# Tuning a nanobody against a helical face of a mobilization protein

The nanobody covers a mostly helical surface of a mobilization protein from Actinomycetes. Leucines, alanines, a methionine and a tryptophan share this surface with charged side chains, and a short loop lies alongside.

Target sequence: MANTRKLDREIAAAKHRLDRVRSLESSALPVGDQAKLAGLMGVALAKATRLKSSPMAERSAERIWNNAAERLAADVRVLESERQQVIDQEAAARREKKKSGWF

Starting nanobody: QVQLVESGGGVVQPGRSLRLSCAASGFSIVRSDVGWYRQAPGKQRELVASILAIVQLIYYADSVKGRFTISRDNSKNTMYLQMNSLKPEDTAVYYCAKLTSSDGQITADVWGQGTQVTVSS

This is the structural model for those sequences.
């Protein structure tokens, strides 16, 4: 019906990246977030050598992960809406052709 | 509910390798802080290796660095401990654990049943 091939690929890629973020794969994060996470890991390491936790580093890292997941989830919703708009526009175009008396 | 089940223990000669598995149920192994402990006869249980998932930290005790590797497989919800170049002093019951933070310290919350590793000539 409508050609949504490009949007289908973009949606699949965004969903896959979202799954990777939800599985805590740091390579799925933007490069800047990867750098921040590496810094927070260093803070946690310094504490771990003294058998201590680092709740601030953990909370900060958790915000990075949650924010990335929320952005990707929003991206998927936008792309799915764009896909529906392509479908609706092509249906409307076919309806206009029928009203003009062609095919 | 939350469960951890270890497997892969056995009797091996010095210099050989073993791979321990820890299958988790009731929680996500890759999103949780997890670790391996061991207890030798007459000794207290000690941390061998851990993963602090959110901050992406992997920690090893000095006695096992370079010989042991902790890893996870999300599709099987399973954690592993690859133990290479085994020594008689590695003889112990090995436990996997789900970790938590309590009073600013990292502590074990839930334990598996343990698997025996014996390294002897």
């Amino acid at each position: 019906m409508a050609n949504t091939r490009k949007l289908d690929r973009e949606i699949a890629a965004a969903k896959h990246r979202l799954d990777r973020v939800r599985s805590l794969e740091s390579s799925a994060l933007p490069v800047g977030d990867q750098a921040k996470l590496a810094g927070l890991m260093g803070v946690a390491l310094a504490k771990a050598t003294r058998l201590k936790s680092s709740p601030m580093a953990e909370r900060s890292a958790e915000r990075i992960w949650n924010n990335a997941a929320e952005r990707l989830a929003a991206d998927v919703r936008v792309l799915e809406s764009e896909r529906q708009q392509v479908i609706d526009q092509e249906a409307a175009a076919r309806r206009e052709k029928k009203k003009s008396g062609w095919f | 509910q939350v469960q951890l089940v270890e497997s892969g223990g056995g009797v091996v000669q010095p210099g050989r390798s073993l791979r321990l598995s820890c299958a988790a149920s009731g929680f996500s192994i890759v999103r949780s802080d997890v670790g391996w402990y061991r207890q030798a006869p007459g000794k207290q249980r000690e941390l061998v290796a851990s993963i602090l998932a959110i901050v992406q930290l992997i920690y090893y005790a000095d006695s096992v660095k370079g010989r042991f590797t902790i890893s996870r497989d999300n599709s099987k919800n399973t954690m592993y401990l690859q133990m290479n170049s085994l020594k008689p002093e590695d003889t112990a019951v090995y436990y996997c654990a789900k970790l938590t933070s309590s009073d600013g310290q990292i502590t074990a919350d839930v334990w598996g049943q343990g698997t025996q590793v014996t390294v002897s000539s």

Numbering runs sequentially along each chain and follows no antibody scheme. The structures are computed, so every effect on binding is a prediction, not a measurement.

At the start, the binder's CDR2 residues I54, V55, Q56 and L57 lie against the helices. CDR1 reaches target R22, while CDR3 meets the target loop at K52 and S53.

## Round 1: G104R

The G104R variant's predicted binding parallels that of the starting design, which remains the running best. This CDR3 position hydrogen-bonds to target S53 through its backbone, which arginine can also do. The new side chain rests against target P55, to no evident benefit.

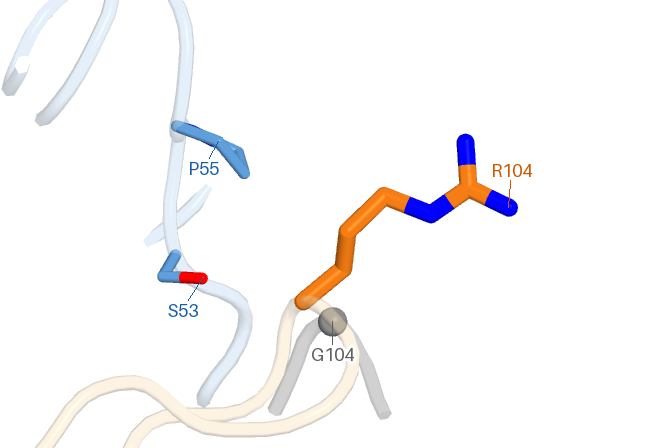
G104R beside target S53 and P55, with the old side chain gray, the new one orange and target residues blue. The close-ups each come from a single predicted structure, whose polar contacts are dashed; only those that persist from model to model count as bonds in the text.

## Round 2: V55I and Q105I

Per the model, V55I with Q105I probably leaves affinity about the same, so neither is kept. In CDR2, I55 retains target A57 and E58 and trades A44 for L40 and M41. CDR3 position 105 only grazes the target either way. Elsewhere, binder I54 gains target W65 and binder Y59 gains target R50, while binder L57 loses target M41.

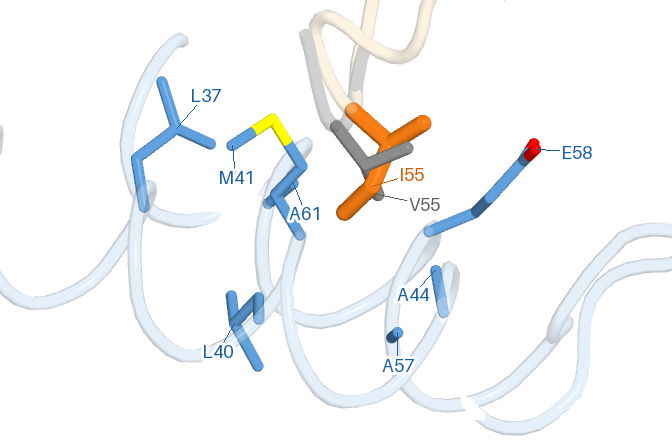
V55I among target L40, M41, A44, A57 and E58.

## Round 3: G104E

G104E makes predicted binding essentially no different and is set aside. The glutamate keeps the backbone pairing with target S53 and forms a salt bridge with target K47. Binder Y59 also gains target A48. Losing the other bond to S53, along with binder I54's contact with target L24, may offset these gains.

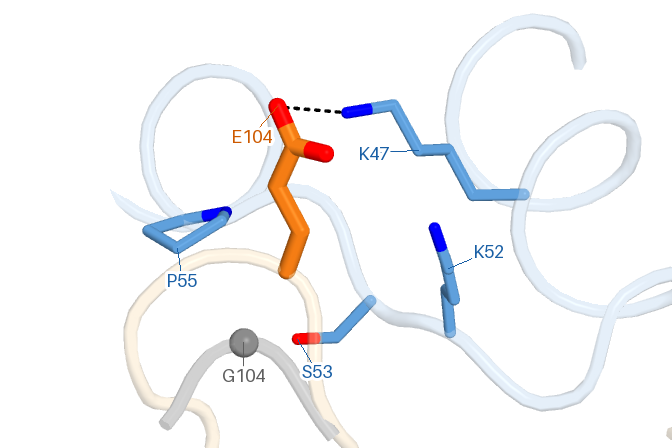
G104E near target K47, K52, S53 and P55.

## Round 4: V30I and I54L

Relative to the running best, V30I with I54L makes the modelled interaction far stronger, and both mutations carry forward. CDR1 position 30 only brushes target S23 and L24, before and after. Binder position 54 keeps target L24, E62 and its backbone hydrogen bond to W65, but now packs against W65 in place of E58 and A61.

Leucine branches farther from the backbone than isoleucine and may fit the tryptophan ring better. Neither mutation is tested alone, however, so the credit belongs to the pair.

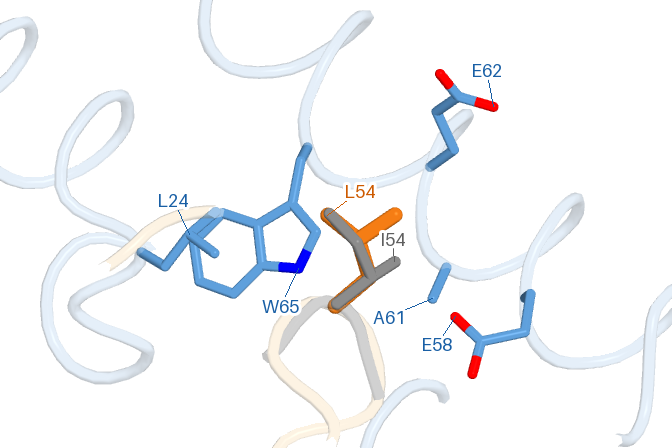
I54L among target L24, E58, A61, E62 and W65.

## Round 5: L54F and L57K

The L54F, L57K variant is predicted to underperform the running best by a wide margin and is dropped. It has no reliable bound pose, so only the old contacts offer clues. Phenylalanine may be too bulky beside target L24 and W65, while lysine brings a charge to nonpolar target M41, A44 and L45. Either could be responsible.

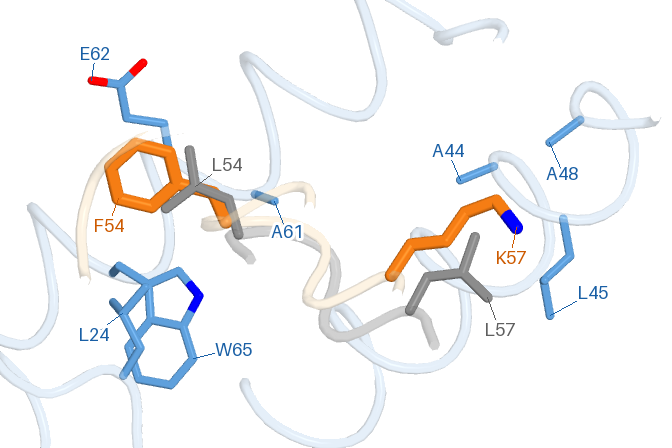
L54F and L57K with target L24, A44, L45 and W65.

## Round 6: V55A and Q105M

Per the model, V55A with Q105M probably lowers affinity sharply, and the pair is discarded. In the running best, binder V55 nestles against target A44, A57 and E58, and binder Q105 leans on target K52. The variant cannot be placed with confidence, but alanine plausibly leaves the valine's space underfilled.

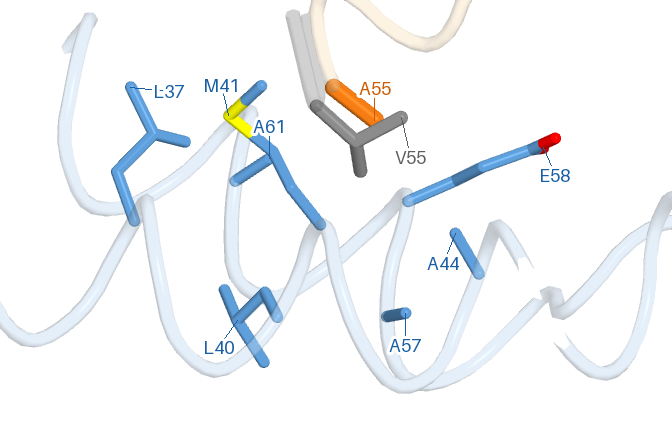
V55A near target A44, A57 and E58.

## Round 7: V55T

V55T makes predicted binding far weaker, so valine stays. Threonine has nearly the same shape, with a hydroxyl replacing a methyl. No dependable pose emerges, but the likely problem is burying a polar group beside target A44 and A57, whose side chains cannot hydrogen-bond to it.

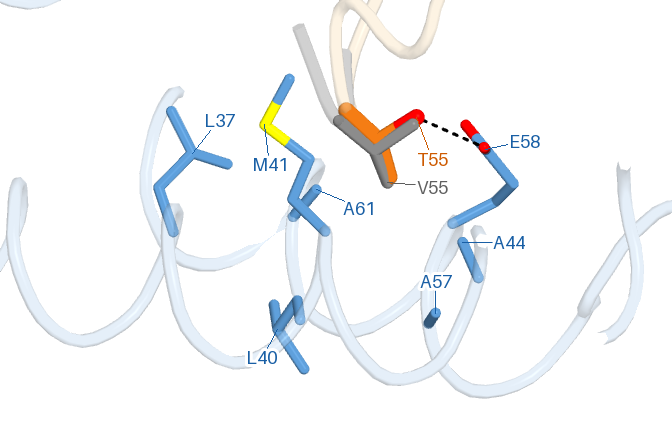
V55T among target L40, M41, A44 and A57.

## Round 8: R31V and D33R

Relative to the running best, R31V with D33R makes the computed interaction much weaker, and neither is retained. In CDR1, R31 hydrogen-bonds to the backbone of target R22 and lies against target L24, while D33 sits near the like-charged target E58. Reversing that charge looks sensible, but valine cannot supply arginine's hydrogen bond. The variant's pose is uncertain, and the two effects cannot be separated.

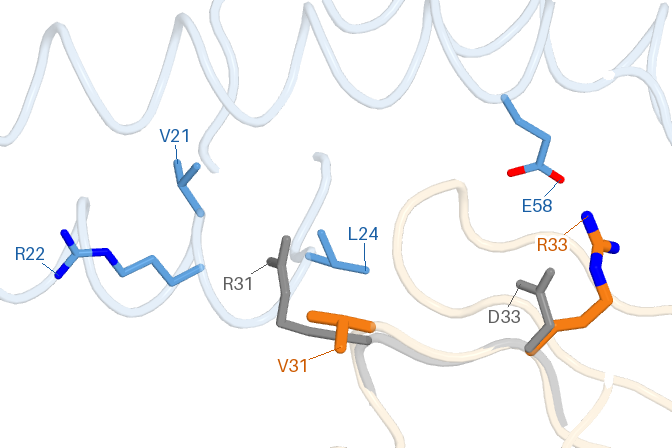
R31V and D33R overlaid on the earlier pose, near target R22, L24 and E58.

## Round 9: R31F and Q56T

In predicted binding, the R31F, Q56T variant falls far short of the running best and is dropped. Binder R31 and Q56 hydrogen-bond to the target backbone at R22 and L24, respectively, and Q56 also contacts target L37 and W65. Phenylalanine has no side-chain donor and threonine may be too short, though there is no trustworthy pose to confirm this.

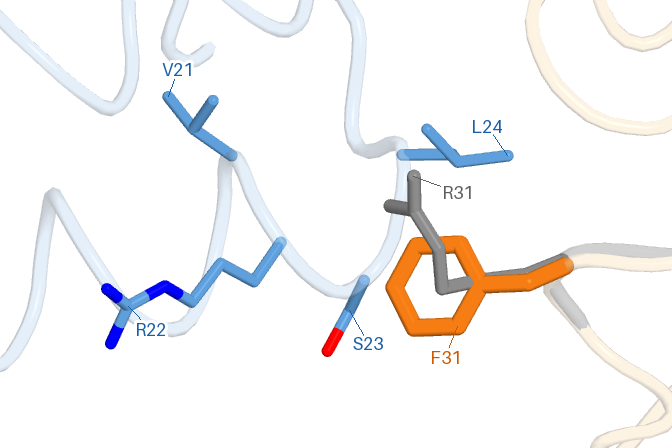
R31F overlaid on the earlier pose, beside target R22, S23 and L24.

## Round 10: R31Y and D33M

Per the model, R31Y with D33M probably reduces affinity greatly, so the running best stands. Methionine removes the negative charge near target E58, yet the variant finds no convincing placement. Losing arginine's hold on target R22 is a recurring suspect, although binder R31 never changes alone.

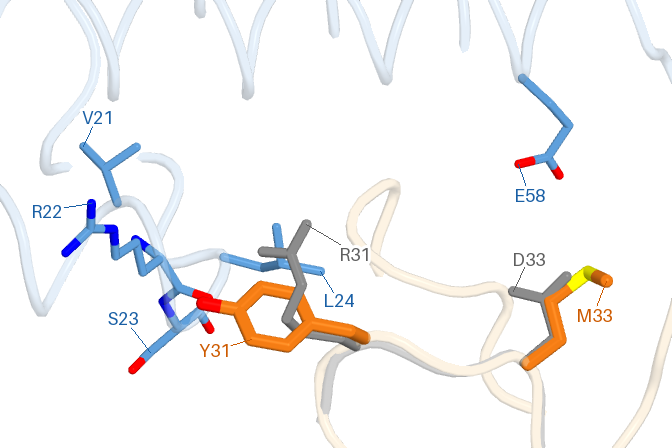
R31Y and D33M overlaid on the earlier pose, near target R22, L24 and E58.

## Round 11: V55A

V55A alone makes modelled binding far weaker and is rejected. The pose is again unresolved, but this mutation is evidently enough to account for round 6, leaving the effect of Q105M unknown. Valine's methyl groups probably supply essential packing against target A44 and A57.

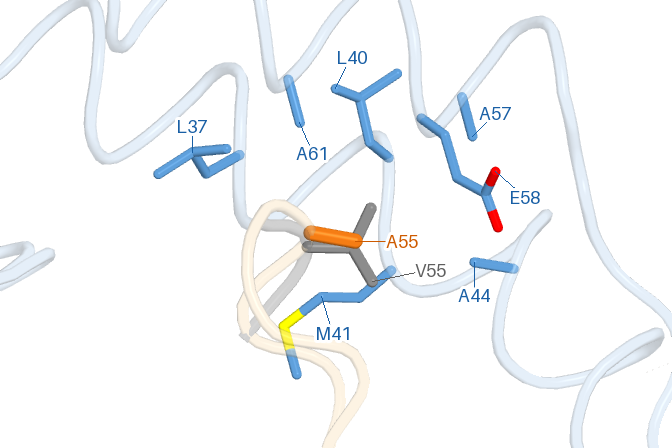
V55A with target L40, A44, A57 and A61.

## Round 12: L54Q and Q105T

Relative to the running best, L54Q with Q105T makes the predicted interaction far weaker, and both are discarded. With no firm pose, one inference is that polar glutamine replaces leucine poorly against target L24 and W65. A change in binder position 105's contact with target K52 could also contribute.

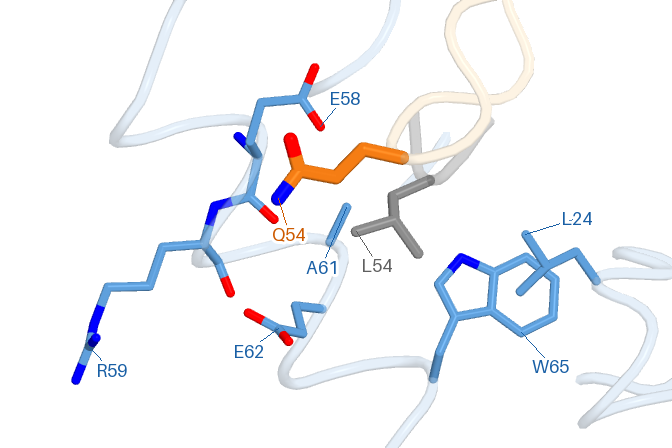
L54Q overlaid on the earlier pose, among target L24, E62 and W65.

## Round 13: R31S and V55A

The R31S, V55A variant is expected to bind far less well than the running best and is not kept. Its placement is unreliable. Serine may not reach target R22, but V55A causes a large predicted loss by itself, so this says little about binder position 31.

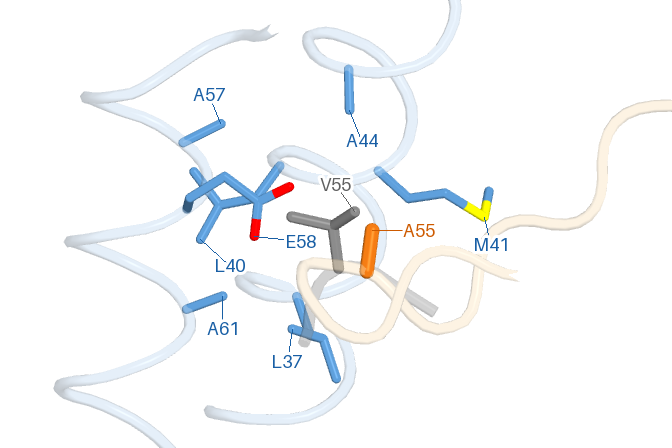
V55A overlaid on the earlier pose, near target A44, A57 and E58.

## Round 14: S102G

Per the model, S102G probably boosts affinity, and it joins the running best. This CDR3 serine has no consistent target contact, and glycine only skims target S53 and P55. Next door, binder S101 now bonds to S53 through its backbone instead of its side chain. Glycine's conformational freedom may let the loop settle more comfortably.

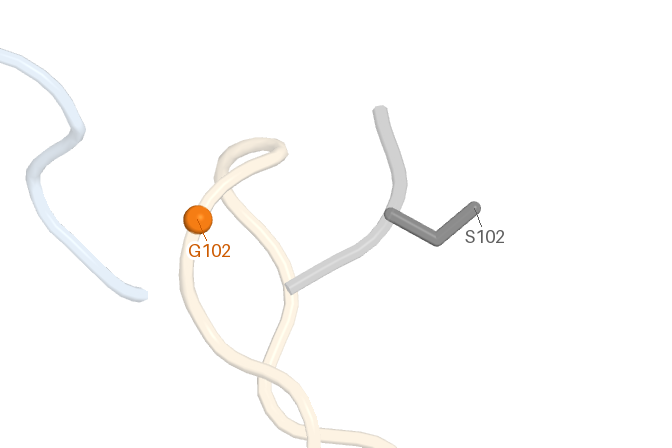
S102G with the old binder overlaid on the new pose and no target residue close enough to draw.

## Round 15: L52F and Q105D

L52F with Q105D makes predicted binding stronger, and both carry forward. Binder position 105 exchanges a backbone hydrogen bond to target S53 for a salt bridge with target K52. In CDR2, F52 grazes target E58, as leucine does, and also A48. A backbone bond to S53 meanwhile passes from binder S101 to G102. Charge pairing is an appealing explanation, but neither mutation is isolated.

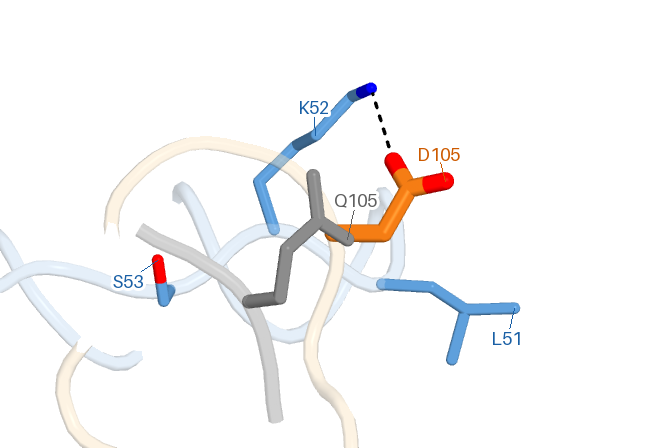
Q105D beside target L51, K52 and S53.

## Round 16: D33N and Q56L

Relative to the running best, D33N with Q56L makes the computed interaction neither clearly stronger nor weaker, so neither is adopted. Binder N33 replaces the like-charge encounter with a hydrogen bond to target E58. Binder L56 still lies against target W65 but loses glutamine's bond to the target L24 backbone. The gain and loss may cancel.

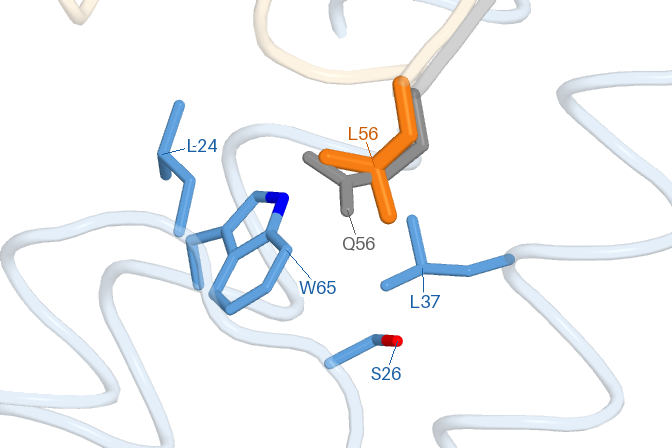
Q56L among target L24, S26, L37 and W65.

## What this target wants from a binder

The overall best design comes from round 15 and carries V30I, L52F, I54L, S102G and Q105D. It is predicted to bind far better than the start, with a confidently modelled interface.

Final sequence: QVQLVESGGGVVQPGRSLRLSCAASGFSIIRSDVGWYRQAPGKQRELVASIFALVQLIYYADSVKGRFTISRDNSKNTMYLQMNSLKPEDTAVYYCAKLTSGDGDITADVWGQGTQVTVSS

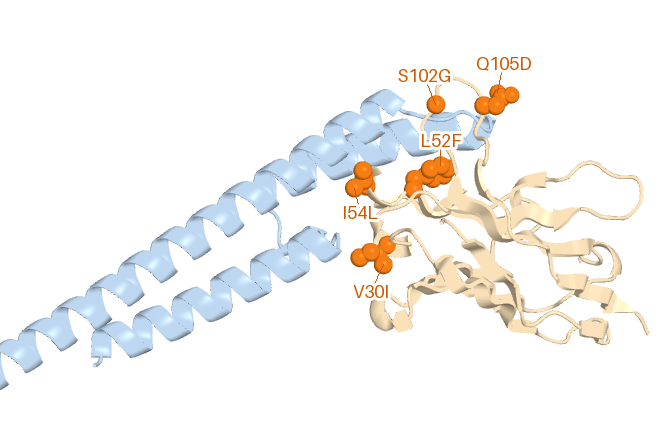
The final complex, with the target pale blue, the binder pale orange and side chains that differ from the start as orange spheres.

The predictions favor a nonpolar CDR2 core on the helices: binder L54 against target L24 and W65, binder V55 against target A44 and A57, and binder L57 against target M41 and L45. Binder Y59 extends this patch to target A48 and T49. Around it, they favor keeping binder R31 and Q56, long polar side chains that reach the target backbone, although leucine at 56 is tolerated alongside D33N.

In CDR3, they favor glycine at 102, backbone hydrogen bonds to target S53, and nonpolar I106 against the target loop. Aspartate at 105, facing target K52, is favored in company with L52F. Binder position 104 accepts either charge without benefit.

The clearest thing to avoid is a smaller or polar side chain at binder position 55, where isoleucine appears tolerated. Paired mutations also argue, less directly, against aromatic or polar residues at 54, a positive charge at 57, and replacing R31.